# Antibody Fv edits against a Pseudomonas EAL domain-containing protein

Target, an EAL domain-containing protein from Pseudomonas: MSRDGKDTVYCNIQMPLPQGRELLQLVAELRESGKHFALDSVLNEMQHELISSIEFVEEQLSGVGG

Starting Fv, numbered sequentially along each chain: VH: QVQLVQSGAEVKKPGSSVKVSCKASGGSINDLIISWVRQAPGQGLEWMGGIMPLLGITNYAQKFQGRVTITADESTSTAYMELSSLRSEDTAVYYCARPELILLSEPGKYAFVLDIWGQGTTVTVSS VL: QSALTQPASVSASPGQSITISCTGTSSDVRLINAISWYQQHPGKAPKLLIFDVTKRPSGVSHRFSGSKSGNTASLTISGLQAEDEADYYCSSSLTTKKFVFGTGTKVTVL

Predicted starting complex, target first:
Amino acid sequence: MSRDGKDTVYCNIQMPLPQGRELLQLVAELRESGKHFALDSVLNEMQHELISSIEFVEEQLSGVGG
Amino acid sequence: QVQLVQSGAEVKKPGSSVKVSCKASGGSINDLIISWVRQAPGQGLEWMGGIMPLLGITNYAQKFQGRVTITADESTSTAYMELSSLRSEDTAVYYCARPELILLSEPGKYAFVLDIWGQGTTVTVSS
Amino acid sequence: QSALTQPASVSASPGQSITISCTGTSSDVRLINAISWYQQHPGKAPKLLIFDVTKRPSGVSHRFSGSKSGNTASLTISGLQAEDEADYYCSSSLTTKKFVFGTGTKVTVL
Repeated sequence: MSRDGKDTVYCNIQMPLPQGRELLQLVAELRESGKHFALDSVLNEMQHELISSIEFVEEQLSGVGG
Repeated sequence: QVQLVQSGAEVKKPGSSVKVSCKASGGSINDLIISWVRQAPGQGLEWMGGIMPLLGITNYAQKFQGRVTITADESTSTAYMELSSLRSEDTAVYYCARPELILLSEPGKYAFVLDIWGQGTTVTVSS
Repeated sequence: QSALTQPASVSASPGQSITISCTGTSSDVRLINAISWYQQHPGKAPKLLIFDVTKRPSGVSHRFSGSKSGNTASLTISGLQAEDEADYYCSSSLTTKKFVFGTGTKVTVL
């Protein structure tokens, strides 16, 4: 783990599945709006992380991947 | 707009491998999820697997587990699908496509659709 | 076996309407609630035609409409035209880990 540290902000957040789904929806809406171009790389990463984590949790809870 | 451009047609012998490329233009591959879908002559569409390049996460359909490898290279903005131990039944057109998250009318629900497709790569397996 | 079953073919004359069914093979209707439809002309990649059961992407004709009832989704093509002759697939995916395609329907314009 590099601690370059100059201007990096870390945000380690956990949430229940229903809130994860709502957050994913909000992130998708923000990206679709096109009004937050300066944040788009962060929003893209949030979107991918949320998709991956939600799918993992849903698979664990249901035992069915689809 | 993002476009997906695939490598050219391939003719292969049984037992060999094929590696099809899918280059994203108009955007970074790390902004995309990439799925691979094949279609044998006169047959329907069959999902093979996919990759989320940003996180390096791959998923494979059970039918292809052990024979398919999907990778991505951010520096060239290109995804790859490699299918090994080829058989005549693997003769097909191979497509890459982008799953797009869509918000469903029911609040809090979403699904994925394939809204952008590559042009397809014909792979013929014959002796 | 596909979890989504379609009739193999449907035909009608120009100007008529046709309906293509897409039926789930399980009692779980979640797949049907998120149905999309793809149109594929010979030698071409599929094109997204309908998503979220009823919605059309920009540029898709209002002649194409979608509906659902129970464990069946339907695509209706009204005012059938020669260029509608193609293969049609329903599809559903609730995750990136699995995409399900219907068995496909060939539409013939007589």

All structures and binding outcomes here were predicted by computation, and none was tested experimentally.

## 1. Heavy N30R + D31N + I33F

With heavy N30R + D31N + I33F, the complex was predicted to be less stable than that of the baseline, the starting Fv. In CDR-H1, the N30 backbone and D31 had hydrogen-bonded to target N44, while I33 grazed target H48 and I51. The variant could not be placed reliably. The larger arginine and phenylalanine may have crowded the loop, but no single edit could be blamed.

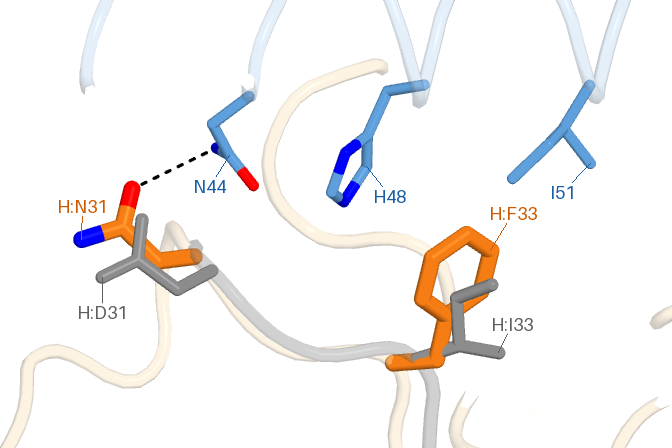
Heavy I33F and D31N near target N44, H48 and I51, with old side chains gray, new ones orange and target residues blue. Each close-up shows one of several predicted models, with close polar atoms joined by dashes; the text follows the consensus of the predictions, so the two can differ.

## 2. Heavy L54I + P107F + G108K

The binder bearing heavy L54I + P107F + G108K was predicted to engage the target far less tightly than the baseline. L54 in CDR-H2 had packed against target E45 and H48. In CDR-H3, P107 had brushed target Q25, and the G108 backbone had hydrogen-bonded to it. No dependable pose emerged. Replacing neighboring proline and glycine with large residues could have reshaped the loop, although L54I may also have contributed.

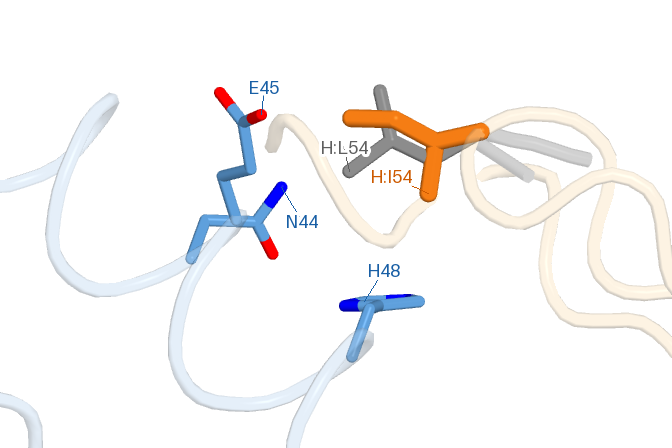
Heavy L54I, laid onto the baseline pose, near target N44, E45 and H48.

## 3. Heavy L32I

The heavy L32I variant was computed to be about as good a binder as the baseline. Leucine and isoleucine at this CDR-H1 position both made only glancing contact with target H48. Neighboring heavy D31 lost its hydrogen bond to target N44 at little apparent cost. The edit was not kept.

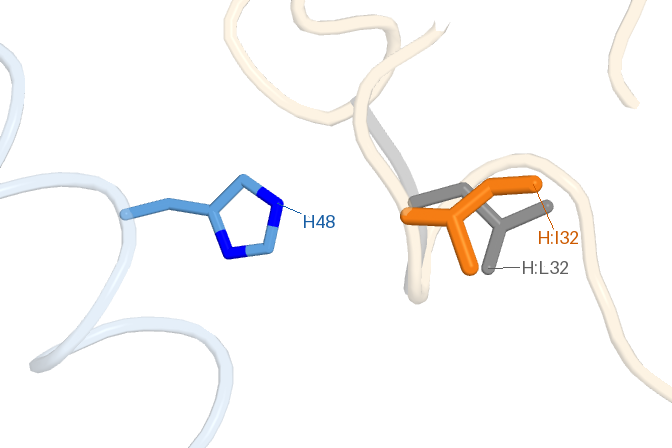
Heavy L32I beside target H48.

## 4. Heavy I33T

Following heavy I33T, predicted binding was reduced. I33 had lain at the edge of target H48 and I51, whereas threonine hydrogen-bonded to target E29 in a different pose. The new bond thus came with a rearranged interface. Isoleucine may have supported the original arrangement despite its sparse contacts.

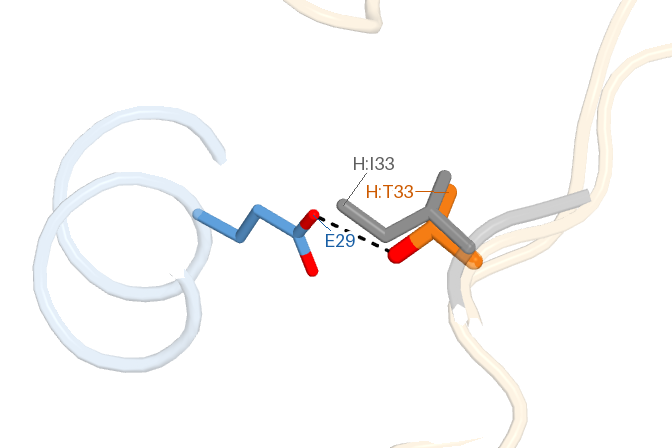
Heavy I33T and target E29, with the old binder laid onto the new pose.

## 5. Heavy L103A + G108T + light L31V

Here heavy L103A + G108T + light L31V sharply lowered predicted binding. Heavy L103 had packed against target Q25 and E29, and the heavy G108 backbone had bonded to Q25. Light L31, in CDR-L1, had no consistent target contact. The variant's placement was uncertain. Alanine removed most of a packing side chain and threonine restricted a flexible backbone, so either CDR-H3 edit was a plausible cause.

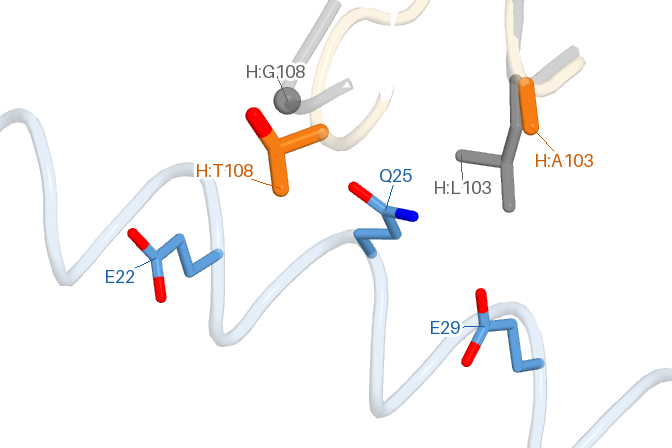
Heavy G108T and L103A, laid onto the baseline pose, near target E22, Q25 and E29.

## 6. Heavy D31E

With heavy D31E, the modelled complex was about as stable as before. Aspartate had hydrogen-bonded to target N44, while glutamate, one methylene longer, only skimmed target N44 and H48. As in variant 3, the bond appeared dispensable. The baseline retained D31.

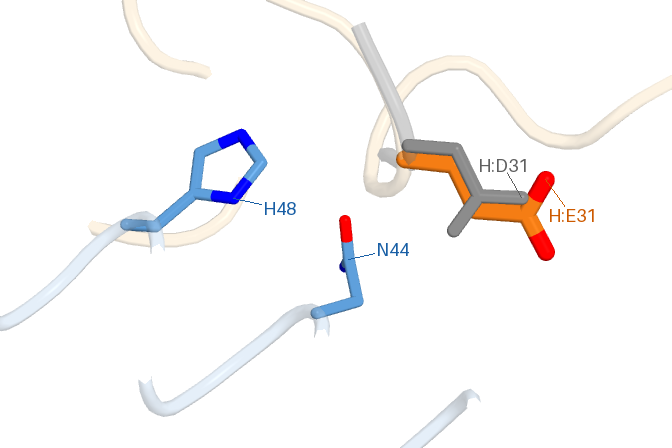
Heavy D31E near target N44 and H48.

## 7. Heavy Y110R

The binder bearing heavy Y110R was expected to hold the target much less tightly than the baseline. This CDR-H3 tyrosine had packed against target L24, and with arginine no convincing pose was found. A flexible, charged side chain was probably a poor substitute for an aromatic ring against leucine, and nearby target R21 may have repelled it.

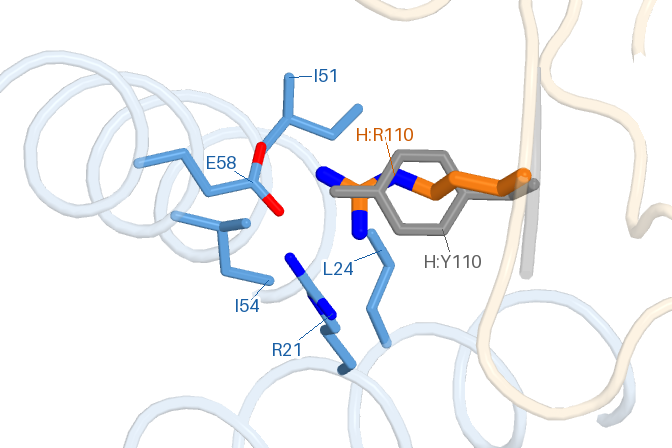
Heavy Y110R, laid onto the baseline pose, among target R21, L24, I51, I54 and E58.

## 8. Heavy L32I + L54I + G108D

The heavy L32I + L54I + G108D variant was a far worse predicted binder than the baseline. It yielded no reliable pose in which to follow the old contacts, from L32 to target H48, L54 to E45 and H48, and G108 to Q25. L32I alone had been neutral, which directed suspicion to the other two edits. Isoleucine's branching might have disturbed packing at 54, or aspartate might have been unwelcome near target E22.

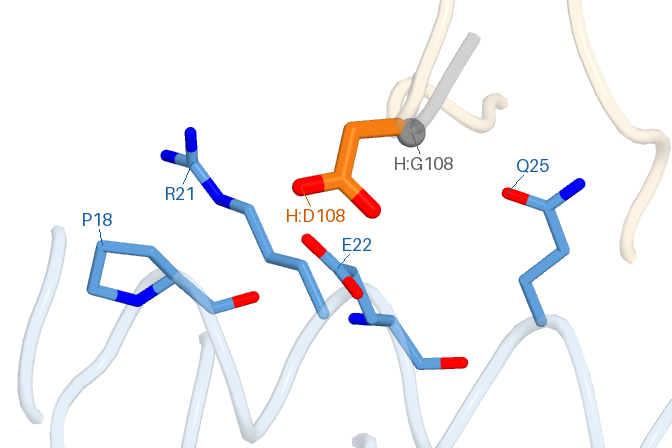
Heavy G108D, laid onto the baseline pose, near target P18, R21, E22 and Q25.

## 9. Light K97R

Following light K97R, computed binding was greatly reduced. K97 in CDR-L3 had packed against target E55 and formed a salt bridge with E59. Arginine preserved the charge, yet the variant had no well-defined pose. The site may have depended on lysine's reach and compact tip, which the broad guanidinium group would not reproduce.

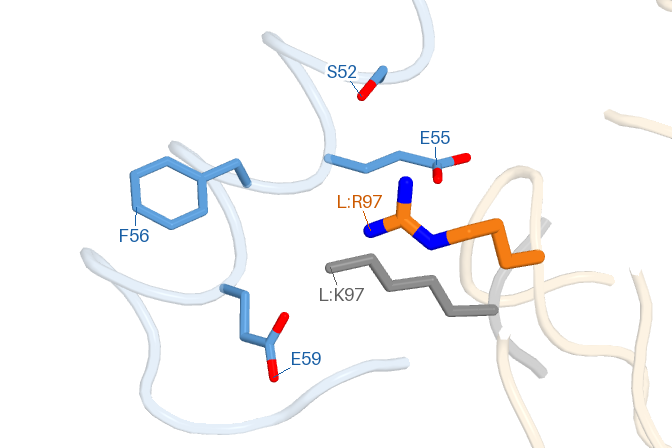
Light K97R, laid onto the baseline pose, near target S52, E55, F56 and E59.

## 10. Heavy K109G

Here heavy K109G raised predicted binding. The CDR-H3 lysine had only grazed target R21, whereas glycine made a backbone hydrogen bond to target Q25. The backbones of heavy L104 and E106 also bonded to Q25, and heavy L103 gained packing against target A28. Glycine probably let the loop settle closer to the helix, while removing a positive charge beside R21. This variant became the baseline.

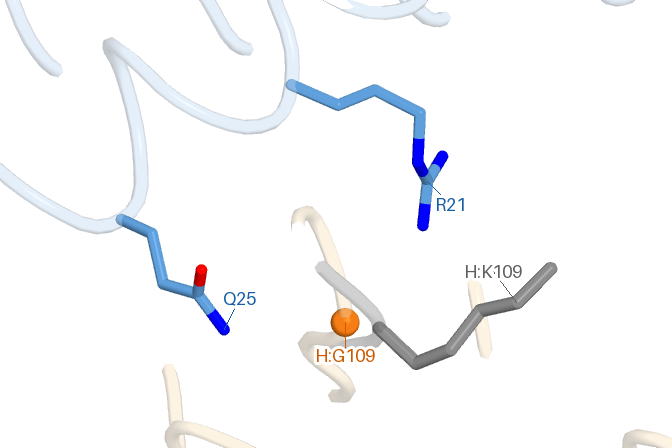
Heavy K109G near target R21 and Q25.

## 11. Heavy M52Q + Y110E + light T96W

With heavy M52Q + Y110E + light T96W, the complex was predicted to be far less stable than the new baseline's. Heavy M52 had packed against target H48 and I51, and heavy Y110 against R21 and L24. Light T96 had both packed against and hydrogen-bonded to target E55. No trustworthy pose remained. Two packing residues had become more polar and a small one bulky, so any of the three could have been responsible.

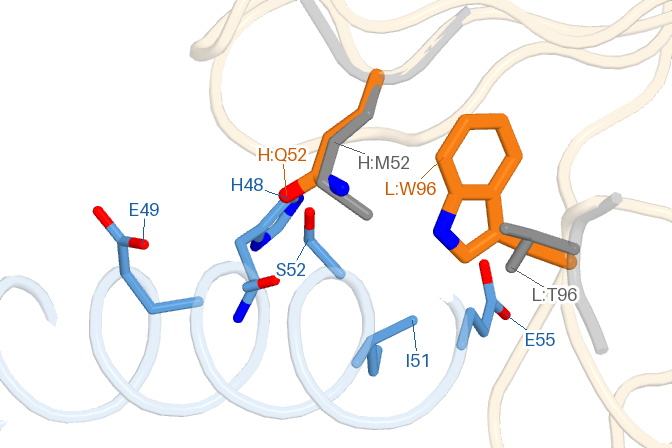
Heavy M52Q and light T96W, laid onto the baseline pose, near target H48, E49, I51, S52 and E55.

## 12. Light T95I

The binder bearing light T95I engaged the target less tightly than the baseline in the prediction. Both residues at this CDR-L3 position packed against target E55, so the contacts did not explain the decline. Threonine's hydroxyl may have suited the acidic surroundings better than an entirely nonpolar side chain.

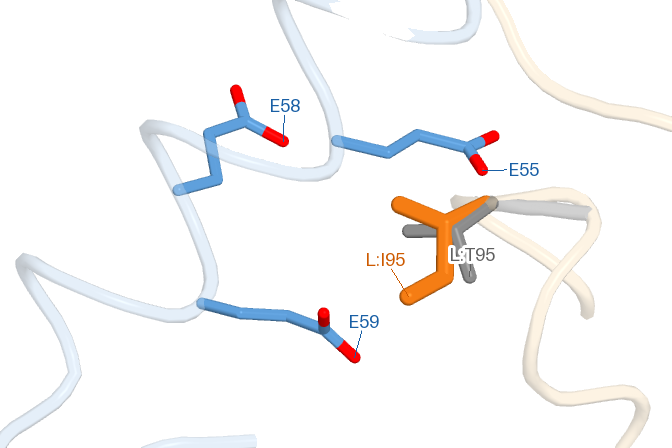
Light T95I near target E55, E58 and E59.

## 13. Heavy D31N + P99L + G108S

The heavy D31N + P99L + G108S variant was a better predicted binder than the baseline, and replaced it. N31 kept the hydrogen bond to target N44, and neither residue at CDR-H3 position 99 made lasting target contact. G108 had formed backbone bonds to target R21 and Q25, but serine only brushed Q25. Heavy L104 and E106 also lost their Q25 bonds, and heavy P107 its packing against target E22, while heavy Y110 gained packing against Q25.

With so many contacts lost, the gain had no clear explanation. A changed loop shape or one less negative charge facing an acidic target might have helped, but none of the edits was tested alone.

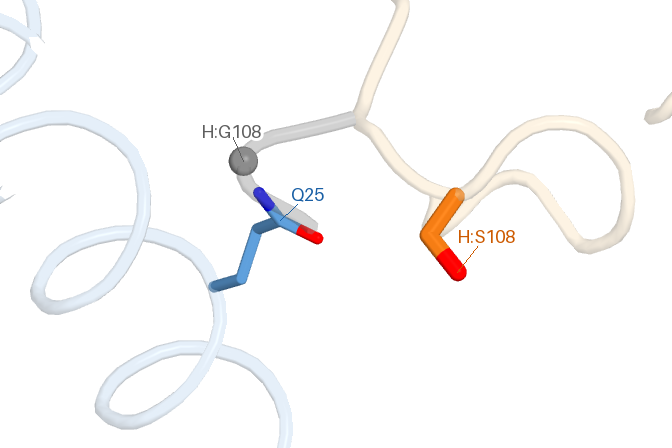
Heavy G108S and target Q25, with the old binder laid onto the new pose.

## 14. Heavy N31S + G56D + G109K

Following heavy N31S + G56D + G109K, modelled binding was reduced. S31 bonded to target N44 through its backbone, and CDR-H2 position 56 had no regular target contact before or after. Restoring lysine exchanged the G109 backbone bond to target Q25 for faint contact with R21 and Q25. Heavy S108 gained a backbone bond to Q25, but heavy Y110 stopped packing against it. The result agreed with the preference for glycine in variant 10, although the other edits could have contributed.

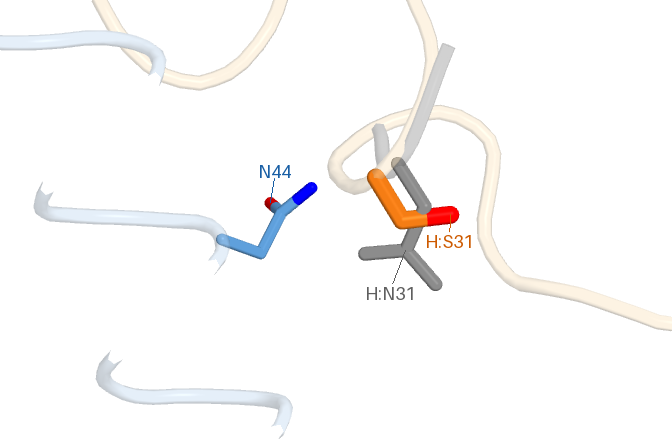
Heavy N31S beside target N44.

## 15. Heavy I57L

Here heavy I57L kept predicted binding roughly steady. Both isomers lay at the fringe of target S52, so this CDR-H2 position probably had little packing to gain or lose. The baseline kept I57.

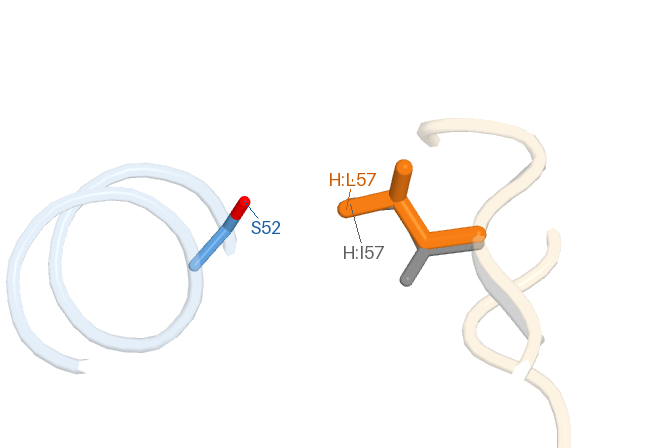
Heavy I57L beside target S52.

## 16. Light T96H

With light T96H, the complex was expected to be less stable. Histidine retained threonine's packing and hydrogen bonds with target E55, including the backbone bond, and added packing against target I51. The contacts therefore did not account for the loss, though the larger ring may have strained the fit.

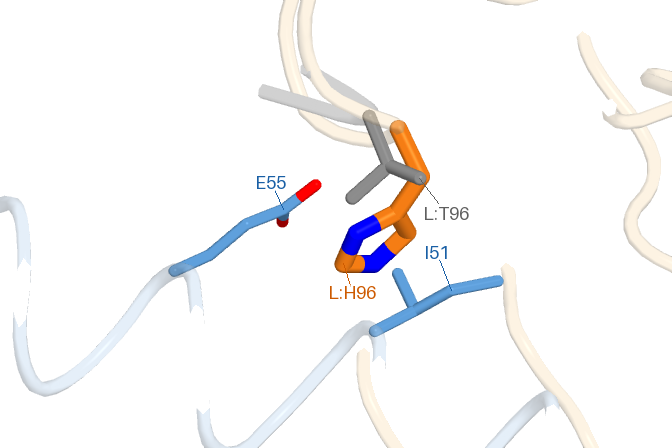
Light T96H near target I51 and E55.

## Final design and target preferences

The best design was variant 13, carrying heavy D31N + P99L + G108S + K109G. It was predicted to bind far better than the starting Fv, with moderate confidence in the modelled interface.

Final Fv: VH: QVQLVQSGAEVKKPGSSVKVSCKASGGSINNLIISWVRQAPGQGLEWMGGIMPLLGITNYAQKFQGRVTITADESTSTAYMELSSLRSEDTAVYYCARLELILLSEPSGYAFVLDIWGQGTTVTVSS VL: QSALTQPASVSASPGQSITISCTGTSSDVRLINAISWYQQHPGKAPKLLIFDVTKRPSGVSHRFSGSKSGNTASLTISGLQAEDEADYYCSSSLTTKKFVFGTGTKVTVL

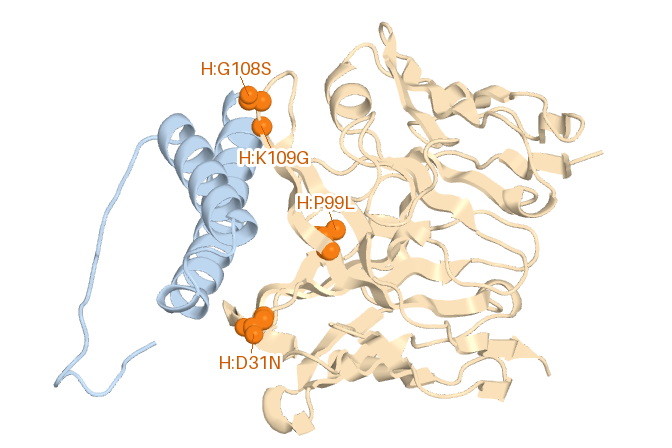
The final complex, with the target pale blue, the binder pale orange and side chains that differ from the start as orange spheres.

The predictions favored hydrophobic heavy-chain side chains against the target's helices. M52, L54 and L55 covered target E45, H48, E49 and I51. L101, Y110 and F112 covered target L24 and I51, and L103 lay across Q25, A28 and E29. Of these, only Y110 was edited alone, and its aromatic ring was strongly preferred to arginine.

Near target Q25, the predictions favored glycine over lysine at heavy 109, where the backbone made a hydrogen bond. Serine was accommodated at heavy 108 alongside G109, while lysine, threonine and aspartate appeared there only in poorly scoring combinations. At target E55 and E59, small polar light T95 and T96 and the salt-bridging light K97 were preferred. The bond from heavy 31 to target N44 seemed less important, and swaps between leucine and isoleucine at heavy 32 and 57 mattered little.

The predictions argued against charge at heavy 110, threonine at heavy 33, larger residues at light 95 and 96, and even arginine for lysine at light 97.